# Nanobody changes against a DUF3139 domain

The binder covers a face of β-strands on the target, a DUF3139 domain-containing protein from Eubacteriales, along with an adjoining helix and loops. This surface mixes hydrophobic side chains with polar and acidic ones. The binder is a 116-residue nanobody (VHH).

Target sequence, possibly one domain of the protein: MKGDAVKKYWKRIMVGVTFLVIAWTALKPEYRVVFQLRSSGRDYTETMVCVVVKHVWLKKQLDKTADEVVREHRRINYDTPTNEITLIFYRSMKDFDNGIGWKQYTYRADGNEVELIAEDSWP

Starting binder: QVQLVESGGGLVRTGGSLRLSCAASGSGIRMSAMKWYRQAPGLQREWIATIRISGRATYASSVEGRFTGSRENEETVYLYLNNLEPEDTAVYYCEVYVPRDKQTYWGQGTQVTVSS

Structures and effects on binding alike are a prediction model's presumably reasonable guesses, not measurements. Numbering is sequential and follows no antibody scheme. Each trial is made from and compared with the template, the best design so far.

## Trial 1: Arg100Lys

Arg100, in the binder's CDR3, only grazes target Asp97, Asn98 and Gly99. The predicted verdict on lysine here is neutral for binding, and the template stands. Lys100 rests against target Asn98, so keeping the charge at this peripheral site probably alters little.

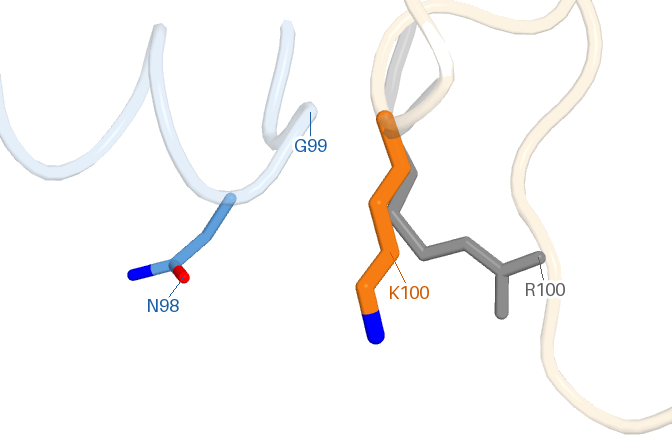
Arg100Lys beside target Asn98 and Gly99, with the old side chain gray, the new one orange and target residues blue. Here and below, any dashes link polar atoms that lie close in one sampled model; the text follows the consensus of the predictions, so the two can differ.

## Trial 2: Arg30Lys/Lys102Asn

Arg30 in CDR1 lies against target Ile100 and Trp122 and hydrogen-bonds to the Gly101 backbone. Lys102 in CDR3 touches target Phe35 and Phe96 and hydrogen-bonds to the Phe96 and Asp97 backbone. In summary, the pair is a large predicted setback. No reliable pose emerges. The shorter replacements may fail to reach those backbone groups, though either could be responsible.

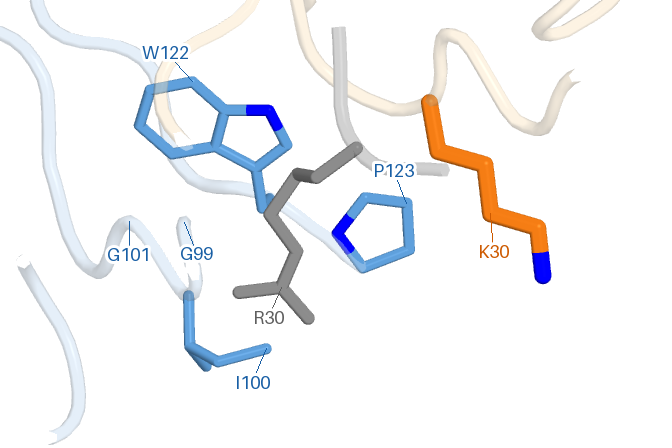
Arg30Lys, laid onto the template's pose, near target Ile100, Gly101 and Trp122.

## Trial 3: Arg52His

Arg52 in CDR2 forms a salt bridge with target Glu84, hydrogen-bonds to Thr106 and lies against Thr106 and Ala118. The variant is predicted to bind more tightly than the template and replaces it. His52 keeps the packing, while binder Lys35 takes over the bridge to Glu84. In the framework, Tyr37 gains a hydrogen bond to target Glu46 and Gln44 meets target Arg42. The compact ring may let the binder settle more closely.

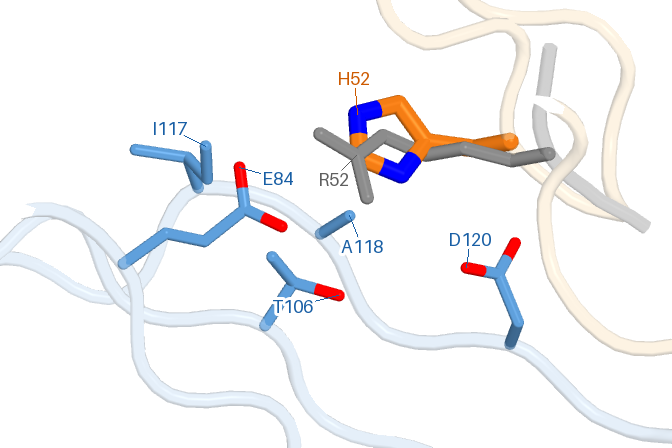
Arg52His among target Glu84, Thr106 and Ala118.

## Trial 4: Tyr97Phe

Tyr97 in CDR3 sits on a hydrophobic patch of target Phe35, Leu37, Met48 and Ile88. With its hydroxyl removed, predicted binding suffers. Phe97 keeps those neighbors and adds target Cys50, so the contacts do not explain the loss.

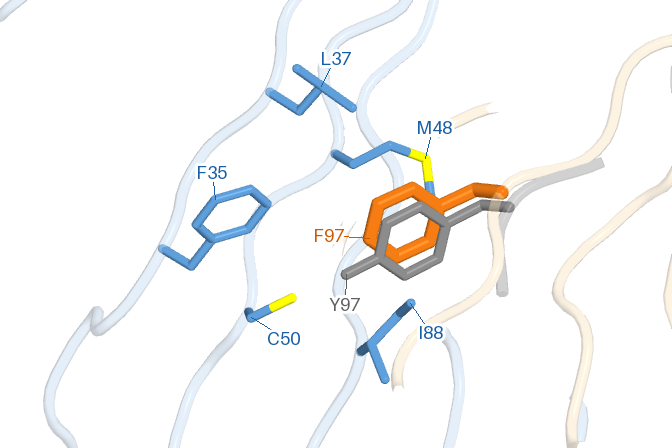
Tyr97Phe with target Phe35, Leu37, Met48, Cys50 and Ile88.

## Trial 5: Ser32Val/Arg56Phe

Ser32 in CDR1 hydrogen-bonds to target Gln104, and Arg56 in CDR2 to the backbone of target Ile117. The computed verdict is strongly destabilizing for binding. The variant cannot be placed with confidence. Neither new side chain can form a hydrogen bond, which plausibly contributes.

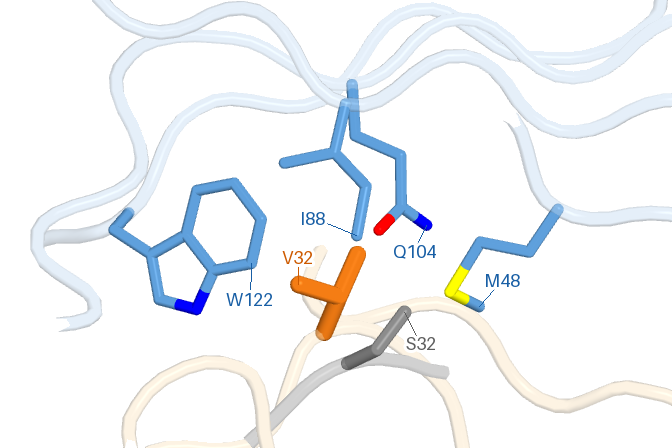
Ser32Val, laid onto the template's pose, near target Gln104 and Trp122.

## Trial 6: Ala33Val/Tyr59Asn

Ala33 in CDR1 just reaches target Gln104, while Tyr59 in CDR2 has no lasting contact. The changes amount to a large predicted setback. Val33 meets target Met48, Asn59 grazes target Tyr44, and the binder shifts. Its Lys35 and Tyr37 gain hydrogen bonds to target Ser39, but its Arg30 and Ser32 lose theirs, and its Arg38 nears the similarly charged target Arg42. Added bulk at position 33 may displace CDR1.

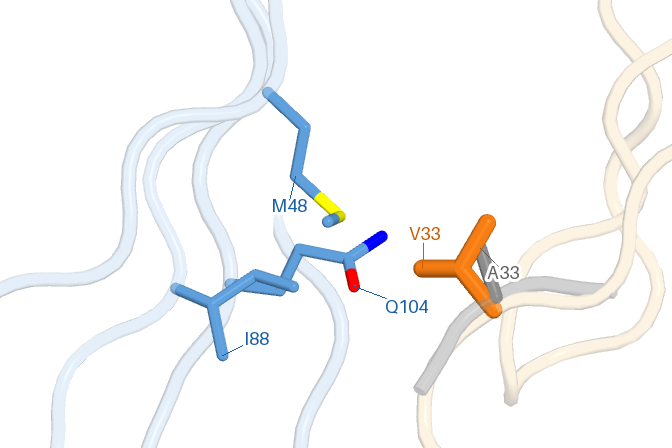
Ala33Val near target Met48, Ile88 and Gln104, with the template laid onto the new pose.

## Trial 7: Arg30His/Ser32Trp

Binder Arg30 contacts target Ile100, Gly101 and Trp122, and binder Ser32 bonds to target Gln104. This variant is expected to bind far less tightly than the template. Its placement is uncertain, but histidine may lack the needed reach, or tryptophan may crowd a site suited to serine.

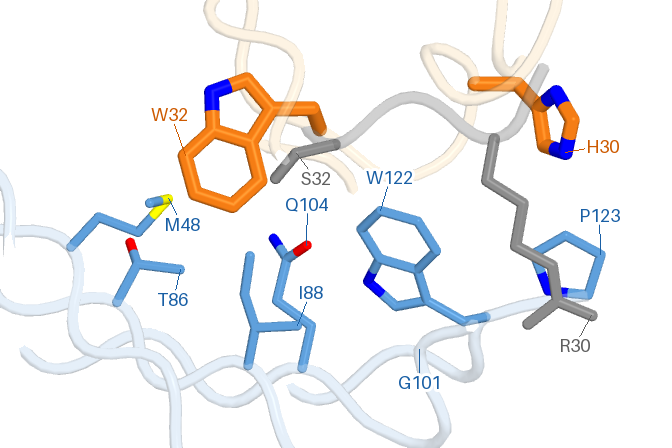
Arg30His/Ser32Trp with target Ile88, Gly101, Gln104 and Trp122.

## Trial 8: Arg30Gly/Tyr59Leu

Binder Arg30 lies along target Ile100 and Trp122, whereas binder Tyr59 has no regular partner. With glycine and leucine in their places, modelled binding suffers greatly. No dependable pose results. Glycine removes a contacting side chain and may loosen CDR1, although an effect of Leu59 cannot be excluded.

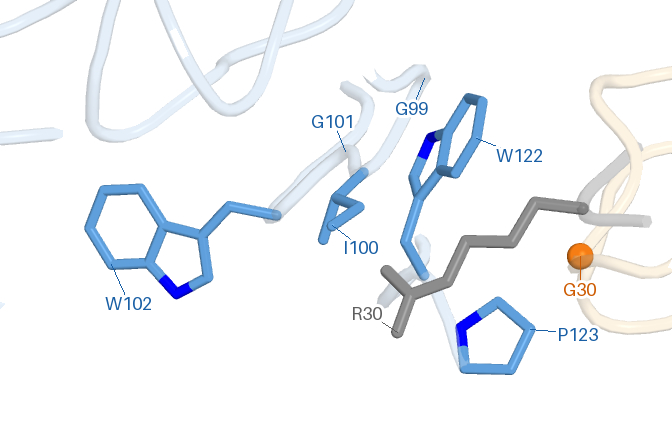
Arg30Gly near target Ile100, Gly101 and Trp122.

## Trial 9: Ala33Lys

Binder Ala33, in light contact with target Gln104, now changes alone. The predicted verdict is strongly destabilizing. Lys33 forms salt bridges with target Glu46 and Glu84 and a hydrogen bond to Thr86, and binder Met31 settles against target Trp122. However, binder Arg30 releases target Gly101 and Trp122, and binder Ser32 releases target Gln104. Accommodating the lysine seems to cost more than its salt bridges return.

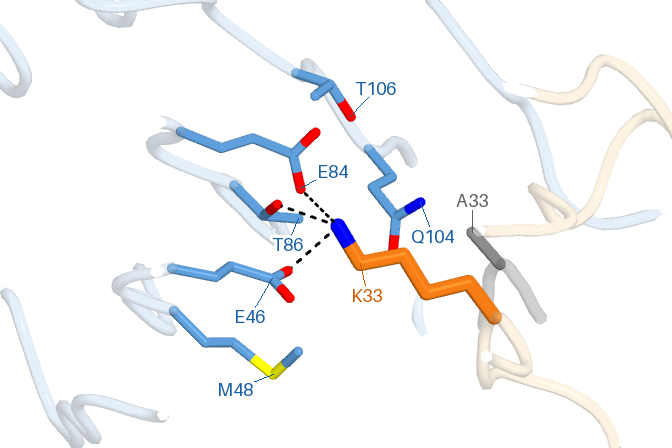
Ala33Lys among target Glu46, Glu84, Thr86 and Gln104.

## Trial 10: Ala33Tyr/Tyr97Val

Binder Ala33 grazes target Gln104, and binder Tyr97 covers the hydrophobic patch. In sum, the prediction is a neutral change, and the template stays. Tyr33 hydrogen-bonds to target Gln104 and takes over Met48 and Ile88, while Val97 keeps target Phe35 and Leu37. The binder shifts, losing CDR1 contacts with target Gly101 and Trp122 but gaining hydrogen bonds to Ser39. The new ring may compensate by filling space that the old one vacates.

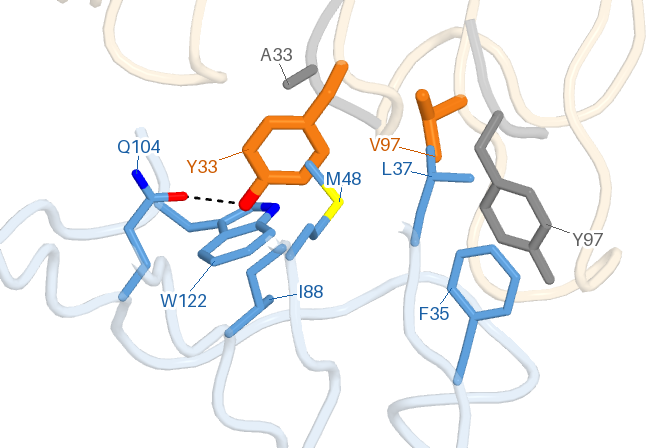
Ala33Tyr/Tyr97Val with target Phe35, Leu37, Met48, Ile88 and Gln104, the template laid onto the new pose.

## Trial 11: Arg100Lys

This change recurs with His52 in place, where binder Arg100 still skims target Asp97, Asn98 and Gly99. The variant is predicted to bind about as tightly as the template and is not kept. Lys100 again meets target Asn98, apparently to little effect.

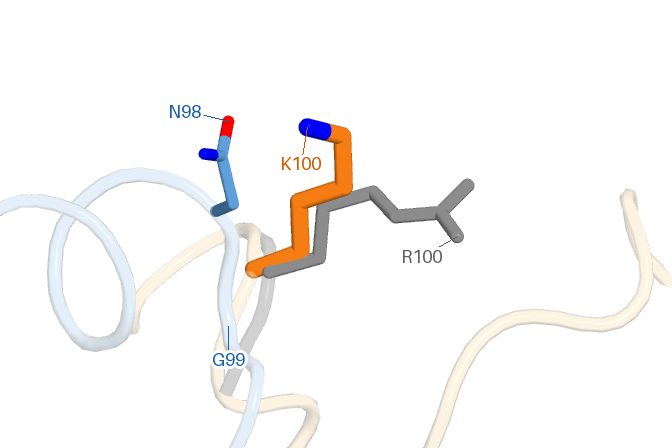
Arg100Lys next to target Asn98 and Gly99.

## Trial 12: Ile53Thr/Tyr59Met

In CDR2, Ile53 rests on target Gln104, Asp120 and Trp122, while Tyr59 makes no consistent contact. With this pair, predicted binding suffers badly. The pose is unresolved. Smaller, polar threonine may cover Trp122 poorly, but its effect cannot be separated from that of Met59.

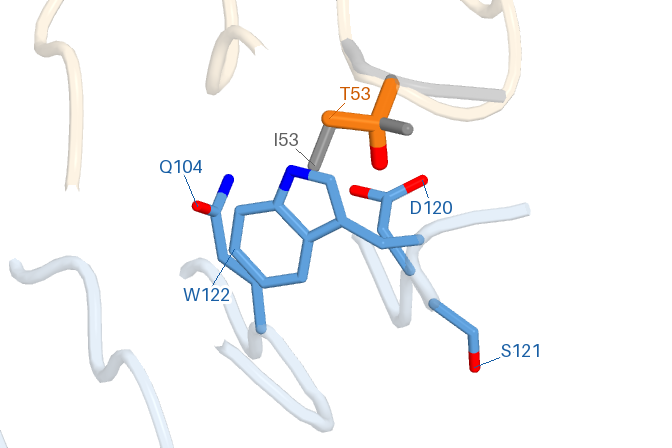
Ile53Thr, laid onto the template's pose, near target Gln104, Asp120 and Trp122.

## Trial 13: Met31Ile/Pro99Leu

Met31 in CDR1 hydrogen-bonds through its backbone to target Trp122, and Pro99 in CDR3 touches target Gly99. The computed verdict is stabilizing for binding, and both changes enter the template. Ile31 preserves the backbone bond, while Leu99 keeps target Gly99 and adds Ile88, Tyr90 and Trp122. Greater hydrophobic burial is a plausible reason, though neither change is tested alone.

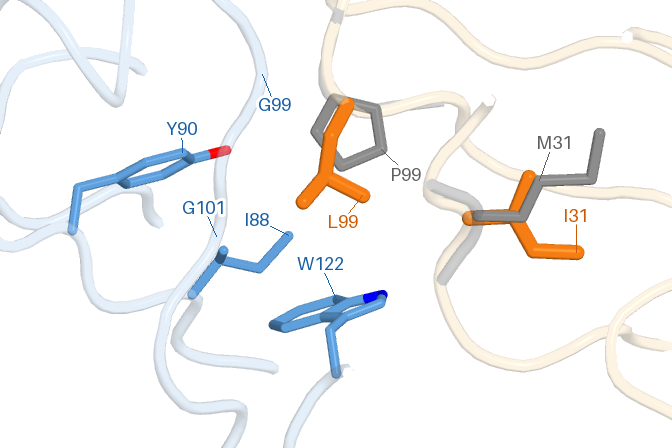
Met31Ile/Pro99Leu with target Ile88, Tyr90, Gly99 and Trp122.

## Trial 14: Ala33Leu/Leu99Tyr

Binder Ala33 sits at the edge of target Gln104, and binder Leu99 nestles among target Ile88, Tyr90, Gly99 and Trp122. The summary for this pair is a severe predicted setback. No convincing pose is found. Both replacements are larger, and either may overfill its space.

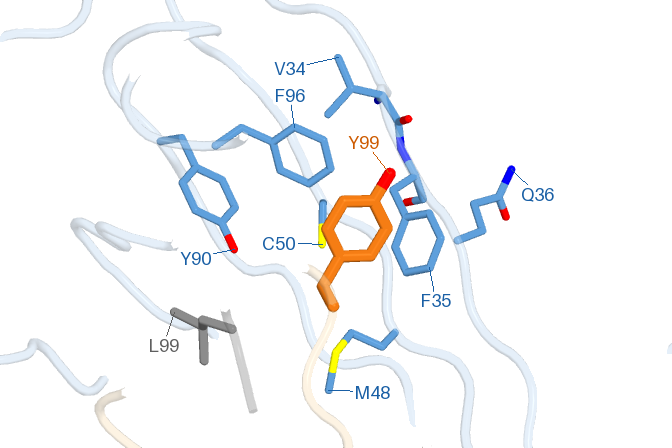
Leu99Tyr, laid onto the template's pose, with target Phe35, Met48, Tyr90 and Phe96.

## Trial 15: Arg30His/Arg100Ile

Binder Arg30 bonds to the target's Gly101 backbone and leans on Trp122, while binder Arg100 brushes target Asp97 through Gly99. The variant is modelled as binding far less tightly than the template. Its contacts cannot be assigned reliably. Losing the reach of Arg30, or positive charge near an acidic surface, could account for this.

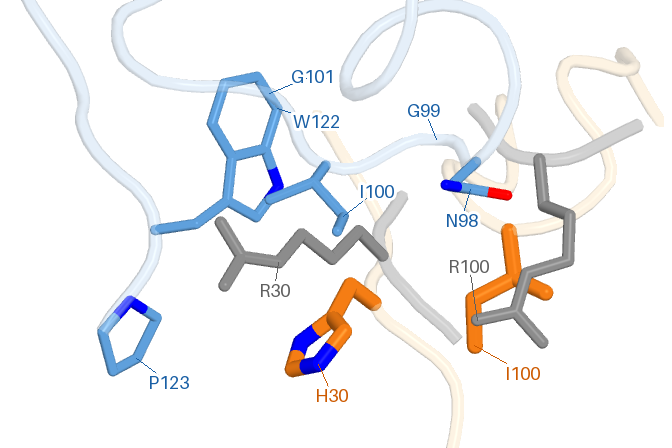
Arg30His/Arg100Ile, laid onto the template's pose, near target Asn98, Gly101 and Trp122.

## Trial 16: Arg30Tyr/Tyr97Arg

Binder Arg30 engages target Gly101 and Trp122, and binder Tyr97 covers target Phe35, Leu37, Met48 and Ile88. When the residues trade identities, expected binding suffers heavily. There is no trustworthy pose. The exchange may both remove a hydrogen bond and force a charge onto the hydrophobic patch.

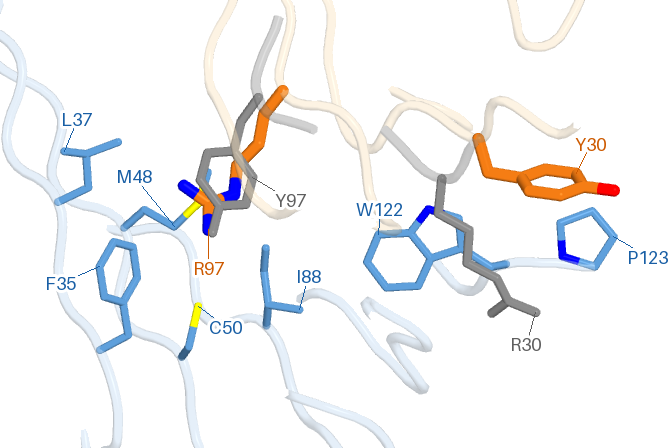
Arg30Tyr/Tyr97Arg, laid onto the template's pose, with target Phe35, Met48, Ile88 and Trp122.

## Trial 17: Arg100Lys/Thr104Phe

In CDR3, Arg100 skims target Asp97 through Gly99, and Thr104 hardly reaches target Leu37. The predicted verdict is stabilizing, and the pair is carried forward. Lys100 meets target Asn98, and Phe104 spreads over target Leu37, Ser39, Glu46 and Met48, while binder Tyr97 gives up target Phe35 and Leu37. Since Arg100Lys alone is neutral on earlier templates, the gain probably comes from the broad ring covering surface that threonine cannot.

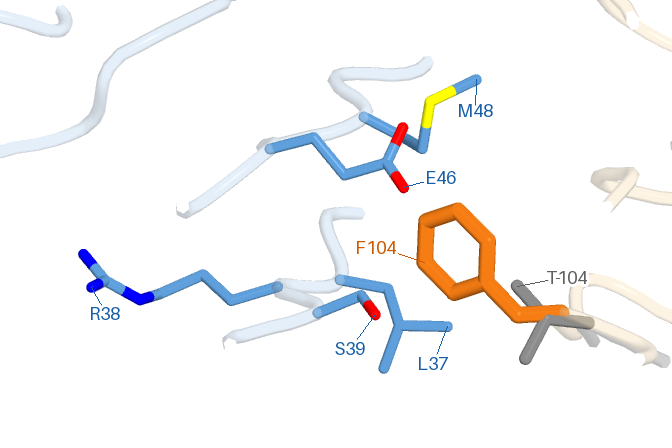
Thr104Phe with target Leu37, Ser39, Glu46 and Met48.

## Trial 18: Arg56Ser/Gln103Ser

Binder Arg56 bonds to the backbone of target Ile117, and Gln103 in CDR3 grazes target Leu37. Overall, this is a neutral change in prediction, and the template is retained. Ser56 loses the bond, and Ser103 remains in faint contact, suggesting that both positions are peripheral.

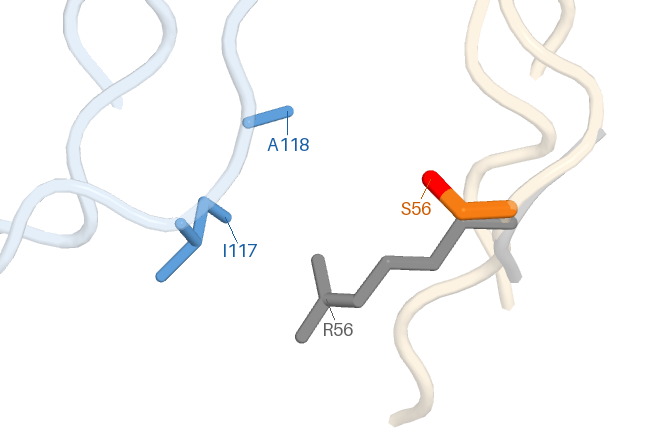
Arg56Ser beside target Ile117 and Ala118.

## Trial 19: Arg30Trp/Lys35Asn

Binder Arg30 contacts target Ile100, Gly101 and Trp122, while Lys35 in CDR1 forms salt bridges with target Glu46 and Glu84. The variant is predicted to bind much less tightly than the template. It has no well-defined placement. Asparagine cannot form salt bridges, and tryptophan is unlikely to reproduce arginine's hydrogen bonding, so either may contribute.

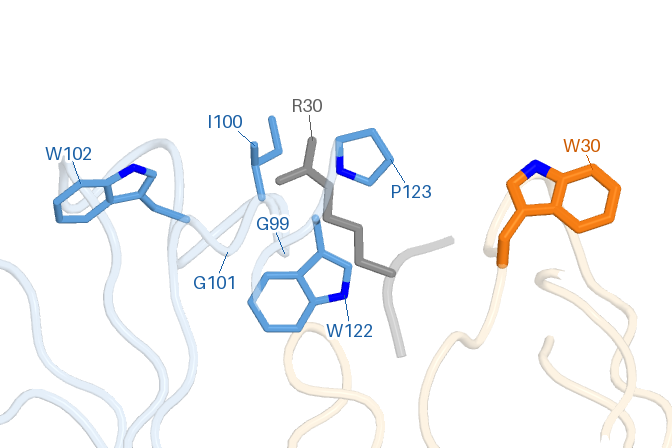
Arg30Trp, laid onto the template's pose, near target Ile100, Gly101 and Trp122.

## Arg52His/Met31Ile/Pro99Leu/Arg100Lys/Thr104Phe

The best design is the template from trial 17, which also carries the changes of trials 3 and 13. It is predicted to bind far better than the starting nanobody, and its interface is modelled with confidence.

Final binder: QVQLVESGGGLVRTGGSLRLSCAASGSGIRISAMKWYRQAPGLQREWIATIHISGRATYASSVEGRFTGSRENEETVYLYLNNLEPEDTAVYYCEVYVLKDKQFYWGQGTQVTVSS

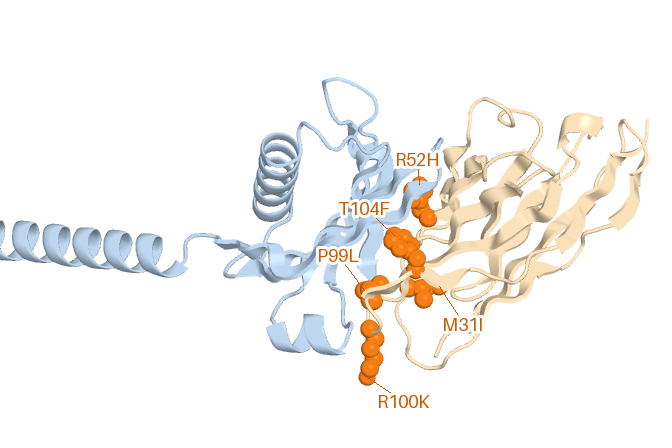
The whole final complex, with the target pale blue, the binder pale orange and side chains that differ from the start as orange spheres.

## What the target wants from a binder

The predictions favor a CDR3 that covers the target's hydrophobic face: Tyr97 on target Met48 and Ile88, Leu99 among target Ile88, Tyr90 and Trp122, and Phe104 over target Leu37 and Met48. In CDR2, they favor compact His52 over arginine beside target Ala118, with hydrophobic Ile53 against target Trp122.

Polar contacts surround this core. The favored design keeps binder Arg30 for the target's Gly101 backbone, small Ser32 for target Gln104, positive Lys35 for target Glu46 and Glu84, and Lys102 for the target's Phe96 and Asp97 backbone. Every variant replacing Arg30 fares far worse, although these residues, like Ile53, are only ever changed alongside another. Binder positions 56 and 103 tolerate serine, and position 100 accepts arginine or lysine.

The predictions argue against stripping those polar anchors, removing the hydroxyl of binder Tyr97, or enlarging binder Ala33, which is tolerated only as tyrosine paired with valine at 97. Binder Tyr59 also merits caution, since every pair that replaces it fares far worse despite its lack of steady contact. New contacts appear most useful when they extend the interface without dislodging CDR1.